Client: The target is a cupin domain-containing protein from the TACK group, with this sequence: MPVINAKEITGYLVPKPAERELKVVLAPQLGNYDKATILLSLIPPGSSTGLHQHGSDEIMYVVSGEGEAIEIVEGKQTVTKIKPGYVIRTTPGIQHEIKNTGSTTLELFCVFIPPLPTAGAVAEAINKAKEYYSTKRQ

The starting nanobody, numbered sequentially along its chain, is: DVQLQESGGGLVQAGGSLRLSCAASGSVPSDMLMGWWRQAPGKEREFVARILSDETTYLADSVKGRFTISIDSAENTLALQMNRLKPEDTAVYYCFAFRSNLYWGQGTQVTVSS

Structure prediction before any mutation:
């Protein structure tokens, strides 16, 4: 039974405009889980995920910090304040953004079903995680 | 842990310039997001500028064209060059660094007199 300290994983520092650190914990590309992508998103004060959408269903749990979850449906924006213990579910194709409105790190535990493809920031984060696991010898 | 120490604050007349520095020490990661926030009396902290280790920069609209952010990699020192200062720039300026953890400096006072 592998137990993983996700905070020790080497993350990828996403460049502007949505600077944050992504730590991929479980993914098919790591060879350790084939049904989902699971990662930590660490968002510094004043940053966000950027407004975006993706093909996977996403579930986020707020581990620490505070912020806002923003959703756009049919051109209408909904803003919900979030804090630890909150769960955010986004469905494929819905534009959404998570903003850090606090003065500490906004930490999100994120699950993507089906797994995210090897592209963009996710590809870089997978490479960083591979470097970590290769030195740790799982 | 990373420790951050700001310097270079002070009193300056409107239209003047100041250069702030932030020295990073301790267990400094090779790649970090670094930058500056400021807090005027009675206001919330506001973003000023940030820079990644690849020297990609981002500045708040209120300071674009007047402020420049840079890193001196040989000295592990972040700098903020502030030109054409206005009374509205009066604030405590905080250095920050981010890589897995978030670190703040103690702040340095900048006062711009009219």
């Amino acid at each position: 039974m592998p137990v993983i300290n996700a905070k020790e994983i080497t993350g990828y520092l996403v460049p502007k405009p949505a600077e944050r650190e992504l730590k991929v914990v479980l993914a098919p590309q790591l060879g350790n889980y084939d049904k989902a992508t699971i990662l930590l998103s660490l968002i510094p004060p004043g940053s966000s995920t950027g407004l975006h959408q993706h093909g996977s269903d996403e579930i986020m749990y707020v581990v620490s910090g505070e912020g806002e979850a923003i959703e756009i449906v049919e051109g209408k924006q909904t803003v919900t304040k979030i804090k630890p213990g909150y769960v955010i579910r986004t469905t494929p194709g819905i534009q959404h953004e998570i903003k850090n409105t606090g003065s500490t790190t906004l930490e999100l535990f994120c699950v993507f079903i089906p797994p995210l493809p090897t592209a963009g920031a996710v590809a870089e984060a997978i490479n960083k995680a591979k470097e970590y696991y290769s030195t740790k010898r799982q | 842990d990373v420790q951050l120490q700001e310097s270079g604050g002070g009193l300056v007349q409107a239209g003047g310039s100041l250069r702030l520095s932030c020295a990073a020490s301790g267990s400094v990661p090779s790649d970090m997001l670094m930058g500056w926030w400021r807090q005027a009396p009675g206001k919330e902290r506001e973003f000023v500028a940030r820079i990644l280790s690849d020297e990609t920069t981002y500045l708040a609209d209120s300071v674009k064209g007047r402020f420049t952010i840079s890193i001196d990699s040989a000295e592990n020192t972040l700098a903020l060059q502030m030109n054409r200062l206005k009374p509205e720039d009066t604030a405590v300026y905080y250095c920050f660094a981010f890589r897995s953890n978030l670190y703040w400096g103690q702040g340095t006072q900048v006062t711009v007199s009219s």

Consultant: Every structure and binding outcome discussed here is a computational prediction, not a measurement.

Client: What do T57D in CDR2 and R99S in CDR3 do together?

Consultant: Predicted affinity decreases sharply. Originally, the backbone of binder T57 hydrogen-bonds to target K16, while binder R99 forms a salt bridge with target E21, lies against L13 and bonds to the G11 backbone. The variant has no reliable docked structure. Serine cannot replace that charge pairing, a plausible cause, but the substitutions are not separated.

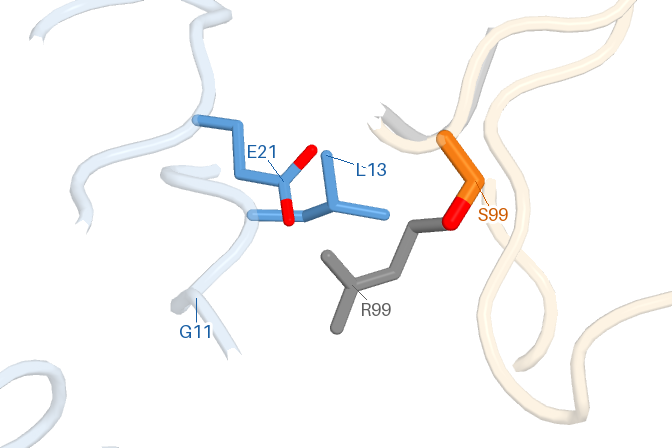
R99S near target G11, L13 and E21, with the old side chain gray, the new one orange and target residues blue. Dashes in these pictures mark polar contacts in a single prediction; the text follows the consensus of the predictions, so the two can differ.

Client: What about R50N in CDR2, with F98Y and R99S in CDR3?

Consultant: This is expected to be a much weaker binder than the start. Binder R50 normally pairs with target E19 and bonds to the P17 backbone, and binder F98 nestles among target L13, E21, L42 and P44. Removing both arginines while adding a hydroxyl in largely nonpolar surroundings could all contribute, but the placement is too uncertain to say.

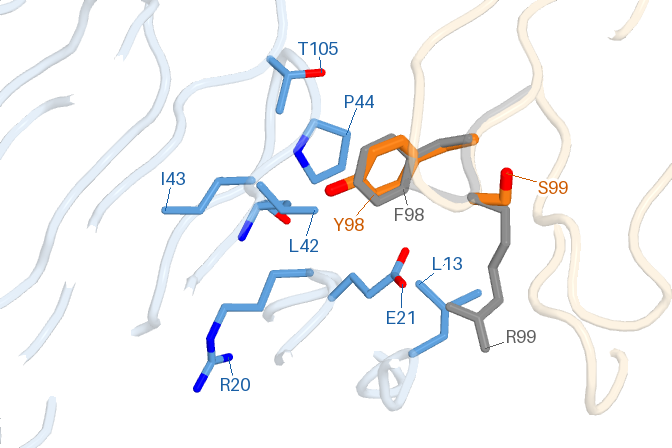
F98Y and R99S laid onto the earlier design's pose, near target L13, E21, L42 and P44.

Client: And R50N alone?

Consultant: It is predicted to be deleterious. Asparagine hydrogen-bonds to target E19 but gives up the salt bridge and the bond to the P17 backbone. Target K16 also loses its contacts with binder T56 and T57, meeting binder Y58 instead. Arginine's charge and reach seem to hold CDR2 in place.

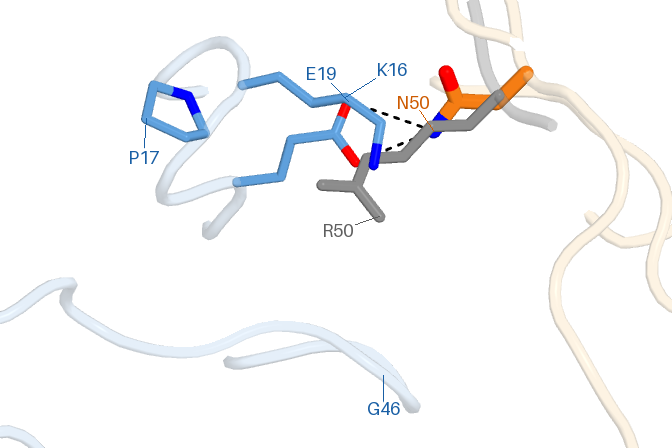
R50N with target K16, P17, E19 and G46.

Client: How does M32F in CDR1 fare with R99M and S100N in CDR3?

Consultant: The combination is predicted to destabilize the complex severely. Binder M32 only grazes target L13, whereas binder S100 hydrogen-bonds to target E21 and K23. No dependable binding arrangement emerges for the variant. Methionine removes the charge facing target E21, and asparagine may fit poorly where serine sat, though neither can be singled out.

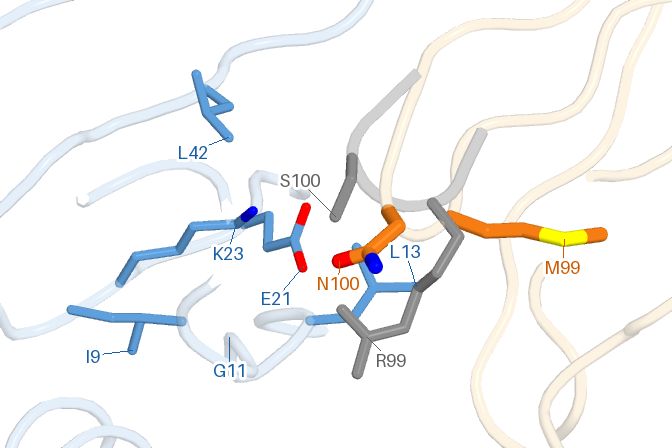
S100N and R99M near target G11, L13, E21 and K23.

Client: What happens with F98W?

Consultant: It is expected to hurt badly. Tryptophan keeps phenylalanine's partners, reaches target R20 and hydrogen-bonds to target T105. However, binder L33 loses touch with target E19, and framework residue W37 with target G46. The larger ring may push its neighbors off the surface. The starting sequence remains the best design so far.

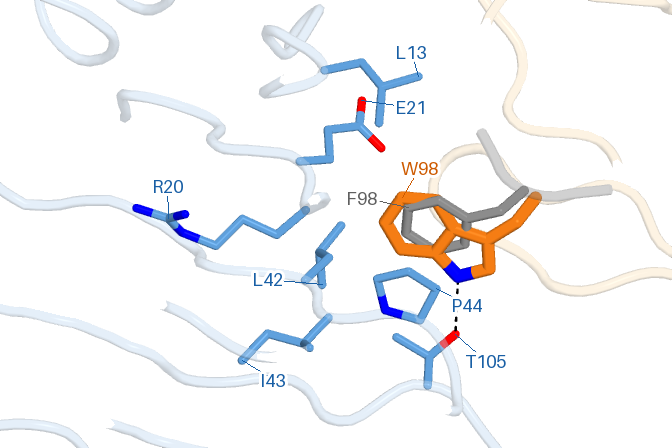
F98W among target L13, R20, E21, L42, P44 and T105.

Client: What about T56S and T57S in CDR2?

Consultant: Predicted affinity increases, making this the best design so far. Binder S57 keeps the backbone hydrogen bond to target K16, while S56 touches that lysine more lightly than threonine did. The contacts do not explain the gain.

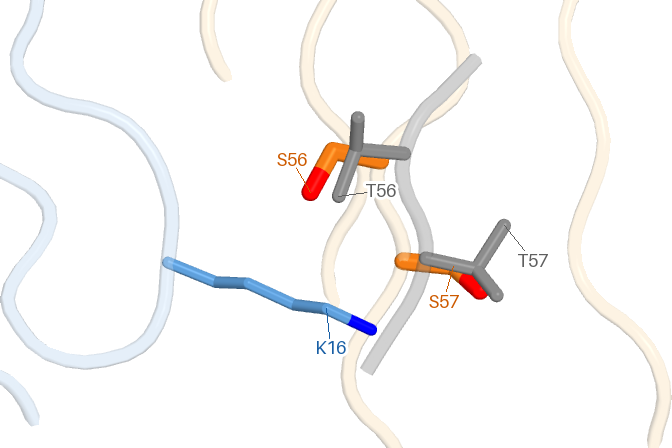
T57S and T56S beside target K16.

Client: On that background, what does L102T in CDR3 do?

Consultant: It is predicted to stabilize the complex and is carried forward. Like leucine, threonine rests against target P45 and T104, but the residue now also hydrogen-bonds with target T105, involving backbone and side-chain groups. Binder F98 additionally reaches target R20, I43 and T105. A smaller, polar residue apparently suits this threonine-bearing loop and lets CDR3 settle closer.

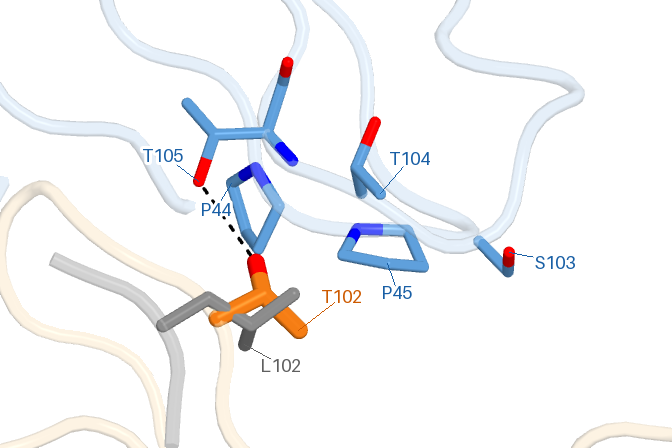
L102T near target P45, T104 and T105.

Client: And R99K?

Consultant: That is predicted to be neutral, so R99 stays. Lysine preserves the salt bridge to target E21 and the contact with target L13, losing the bond to the G11 backbone. This suggests that a long, positive side chain matters more here than that particular bond.

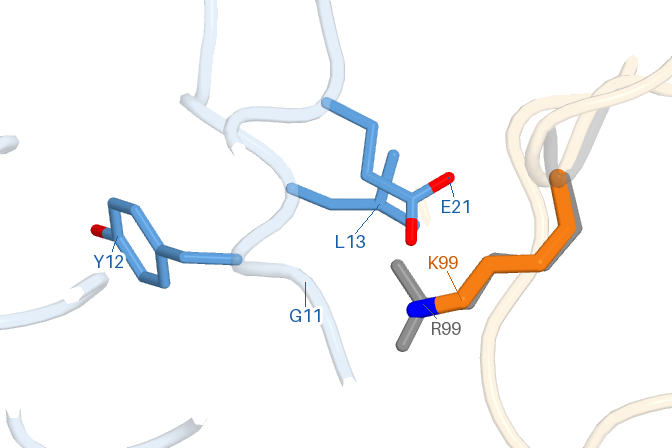
R99K with target G11, L13 and E21.

Client: Suppose R99K comes with L52R and S56N in CDR2?

Consultant: This design is expected to be a weaker binder than the best design so far. Binder L52 lay against target L13 and P15; arginine bonds to the L13 backbone but leaves P15. Binder N56 makes no lasting contact, and K99 keeps its salt bridge but leaves target L13. Binder R50 also loses its bonds to the target backbone, and binder L33 slips off target P44. Since R99K alone looks neutral, the CDR2 substitutions are the likelier cause.

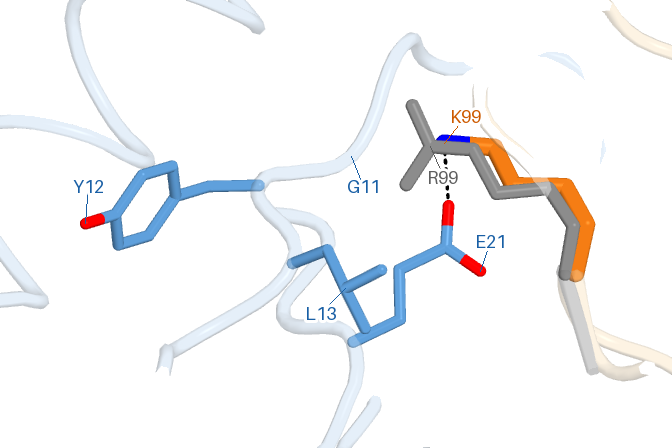
R99K in this combination, near target G11, L13 and E21.

Client: How about M32I in CDR1, with D54S and Y58I in CDR2?

Consultant: Together they are predicted to be beneficial, and all three join the best design so far. Binder Y58 only brushed target E19, whereas I58 sits against target K16 and P17, although binder S57 loses its bond to K16. Binder position 32 still just grazes target L13, and 54 stays clear of the target. Isoleucine's fit against proline and the lysine's hydrocarbon stem is an attractive explanation, but it is not isolated.

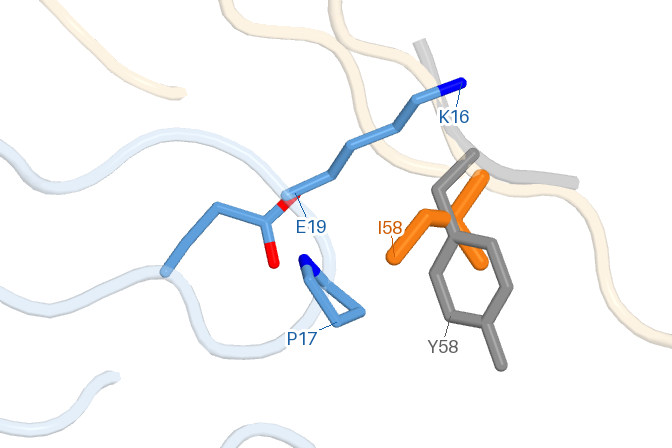
Y58I near target K16, P17 and E19.

Client: What does S56Y do from there?

Consultant: Predicted affinity decreases steeply. In the best design so far, binder S56 hydrogen-bonds to the backbone of target K16. Tyrosine trades that bond for contact with target P15 and K16. The bulky ring probably suits this loop less well than a small polar side chain.

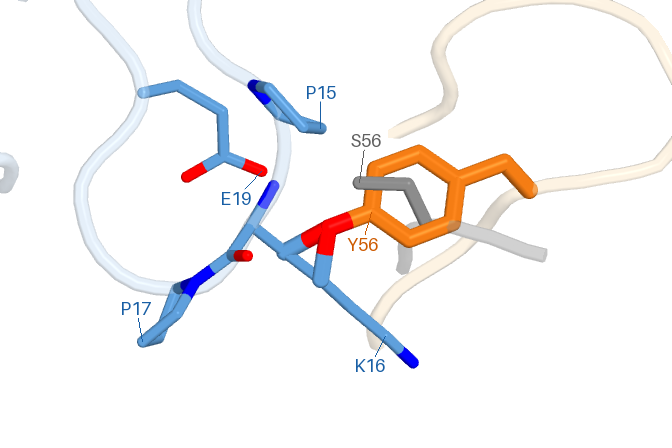
S56Y beside target P15, K16, P17 and E19.

Client: And L33K in CDR1 with I58R in CDR2?

Consultant: The pair is expected to hurt greatly. Binder L33 lay against target E19 and P44; lysine forms a salt bridge with E19 but abandons P44. Binder R58 loses isoleucine's hold on target K16 and P17. Meanwhile, binder R50 loses its close fit against target E19 and its bonds to the P17 and G46 backbones. The new charge pair apparently cannot repay those losses.

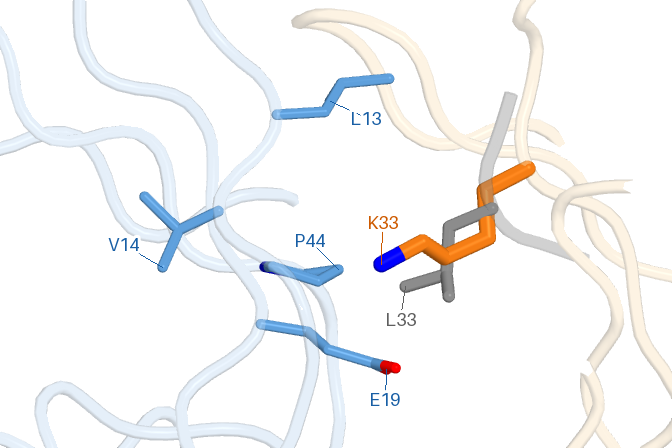
L33K near target L13, V14, E19 and P44.

Client: What about D31N in CDR1, with R99P and S100G in CDR3?

Consultant: This is expected to be a far weaker binder. Binder N31 leans more on target L13 than aspartate did, but P99 loses the salt bridge to target E21 and the bond to G11. Binder G100 keeps its backbone bonds to target E21 and T105, yet lacks serine's hydroxyl for E21 and K23. Stripping these polar side chains is the likely cost, though their shares are unknown.

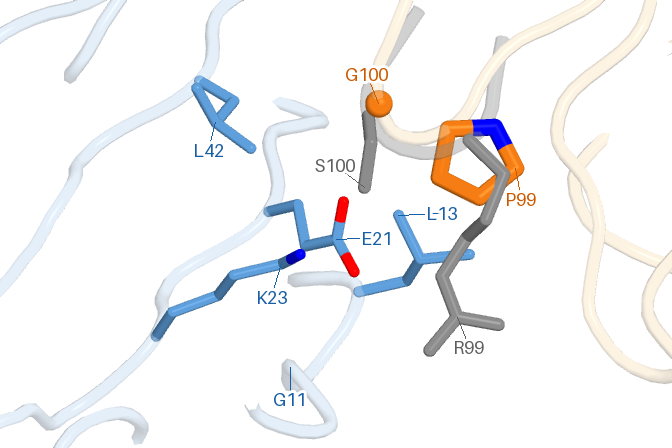
S100G and R99P near target G11, L13, E21 and K23.

Client: What does L33K do by itself?

Consultant: It is predicted to be strongly deleterious. This time lysine merely skims target L13, with neither a salt bridge nor leucine's contacts with target E19 and P44. Binder R50 suffers the same losses as with L33K and I58R together, so I58R is not needed for that disruption. Leucine seems to provide a nonpolar seat that supports R50.

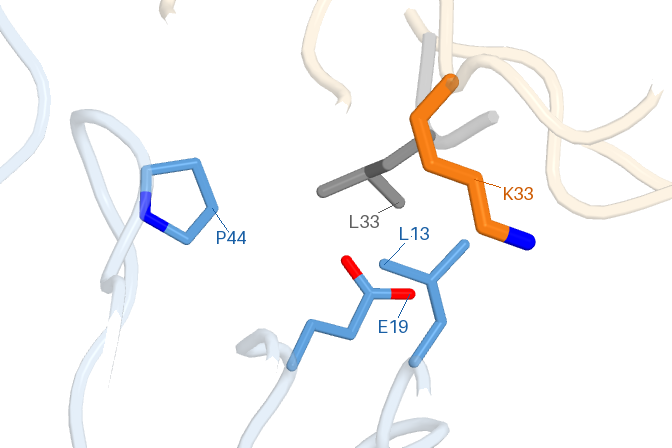
L33K alone, with target L13, E19 and P44.

Client: And L33H with F98Y?

Consultant: They are predicted to destabilize the complex heavily. Binder L33 and F98 both touch target P44, and F98 also meets target L13, L42 and I43. The variant cannot be placed with any certainty. Added polarity may be unwelcome on this hydrophobic patch, but either substitution could be responsible.

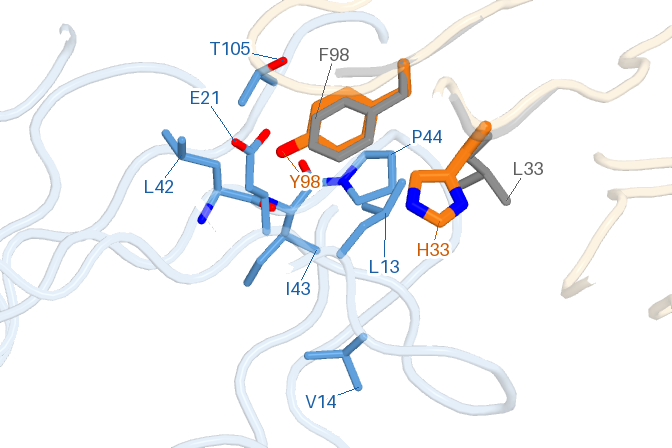
F98Y and L33H laid onto the earlier design's pose, near target L13, L42, I43 and P44.

Client: What about S54D and I58D in CDR2, with T102L in CDR3?

Consultant: Predicted affinity decreases by a wide margin. Binder position 54 remains out of contact, and D58 loses target K16 and P17, although binder S56 and S57 pick up contacts with K16. Binder L102 still touches target P45 and T104 but forfeits the bonds to T105, while binder F98 withdraws from target R20 and I43. That reverses the earlier gains of L102T, and replacing I58 probably adds to the damage.

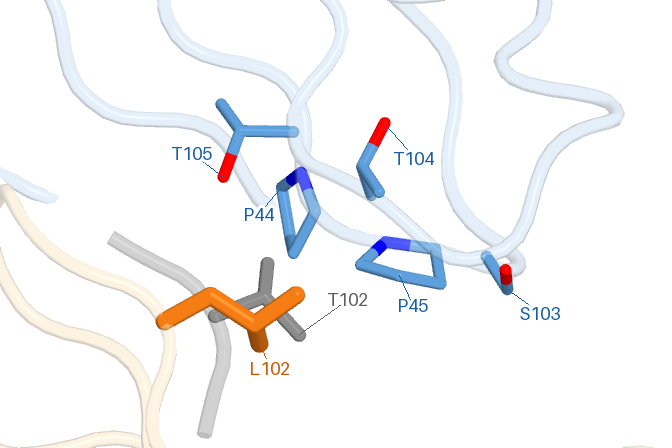
T102L near target P45, T104 and T105.

Client: Which design comes out best overall?

Consultant: The one carrying M32I, D54S, T56S, T57S, Y58I and L102T. It is expected to be a much stronger binder than the start, with a confidently modelled interface. Its sequence is: DVQLQESGGGLVQAGGSLRLSCAASGSVPSDILMGWWRQAPGKEREFVARILSSESSILADSVKGRFTISIDSAENTLALQMNRLKPEDTAVYYCFAFRSNTYWGQGTQVTVSS

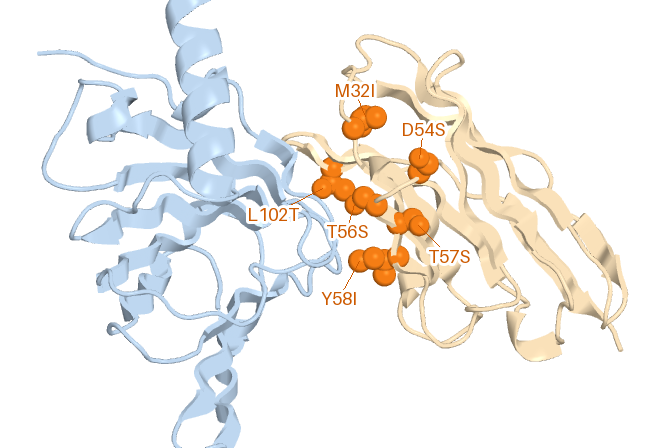
The whole final complex, with the target pale blue, the binder pale orange and side chains that differ from the start as orange spheres.

Client: So what does this target want from a binder?

Consultant: The predictions favor a nonpolar center flanked by positive charges. Binder F98 covers the patch around target L13, L42 and P44, with binder L33 also on P44, L52 on L13 and P15, and framework W37 and W104 on P45. Binder R50 pairs with target E19, and arginine or lysine at binder 99 pairs with target E21.

Around the edges, they favor small hydroxyl-bearing binder residues: S56 for the target K16 backbone, S100 for target E21 and K23, and T102 for target T105. Isoleucine at binder 58 appears to suit target K16 and P17, though that evidence comes from combinations.

They disfavor tryptophan at binder 98, tyrosine at 56, lysine at 33 and asparagine at 50. Designs that remove the charge at 99 or put one at 58 also fare poorly, always alongside other substitutions. Above all, they discourage buying a new contact at the expense of those that binder L33 and R50 already make.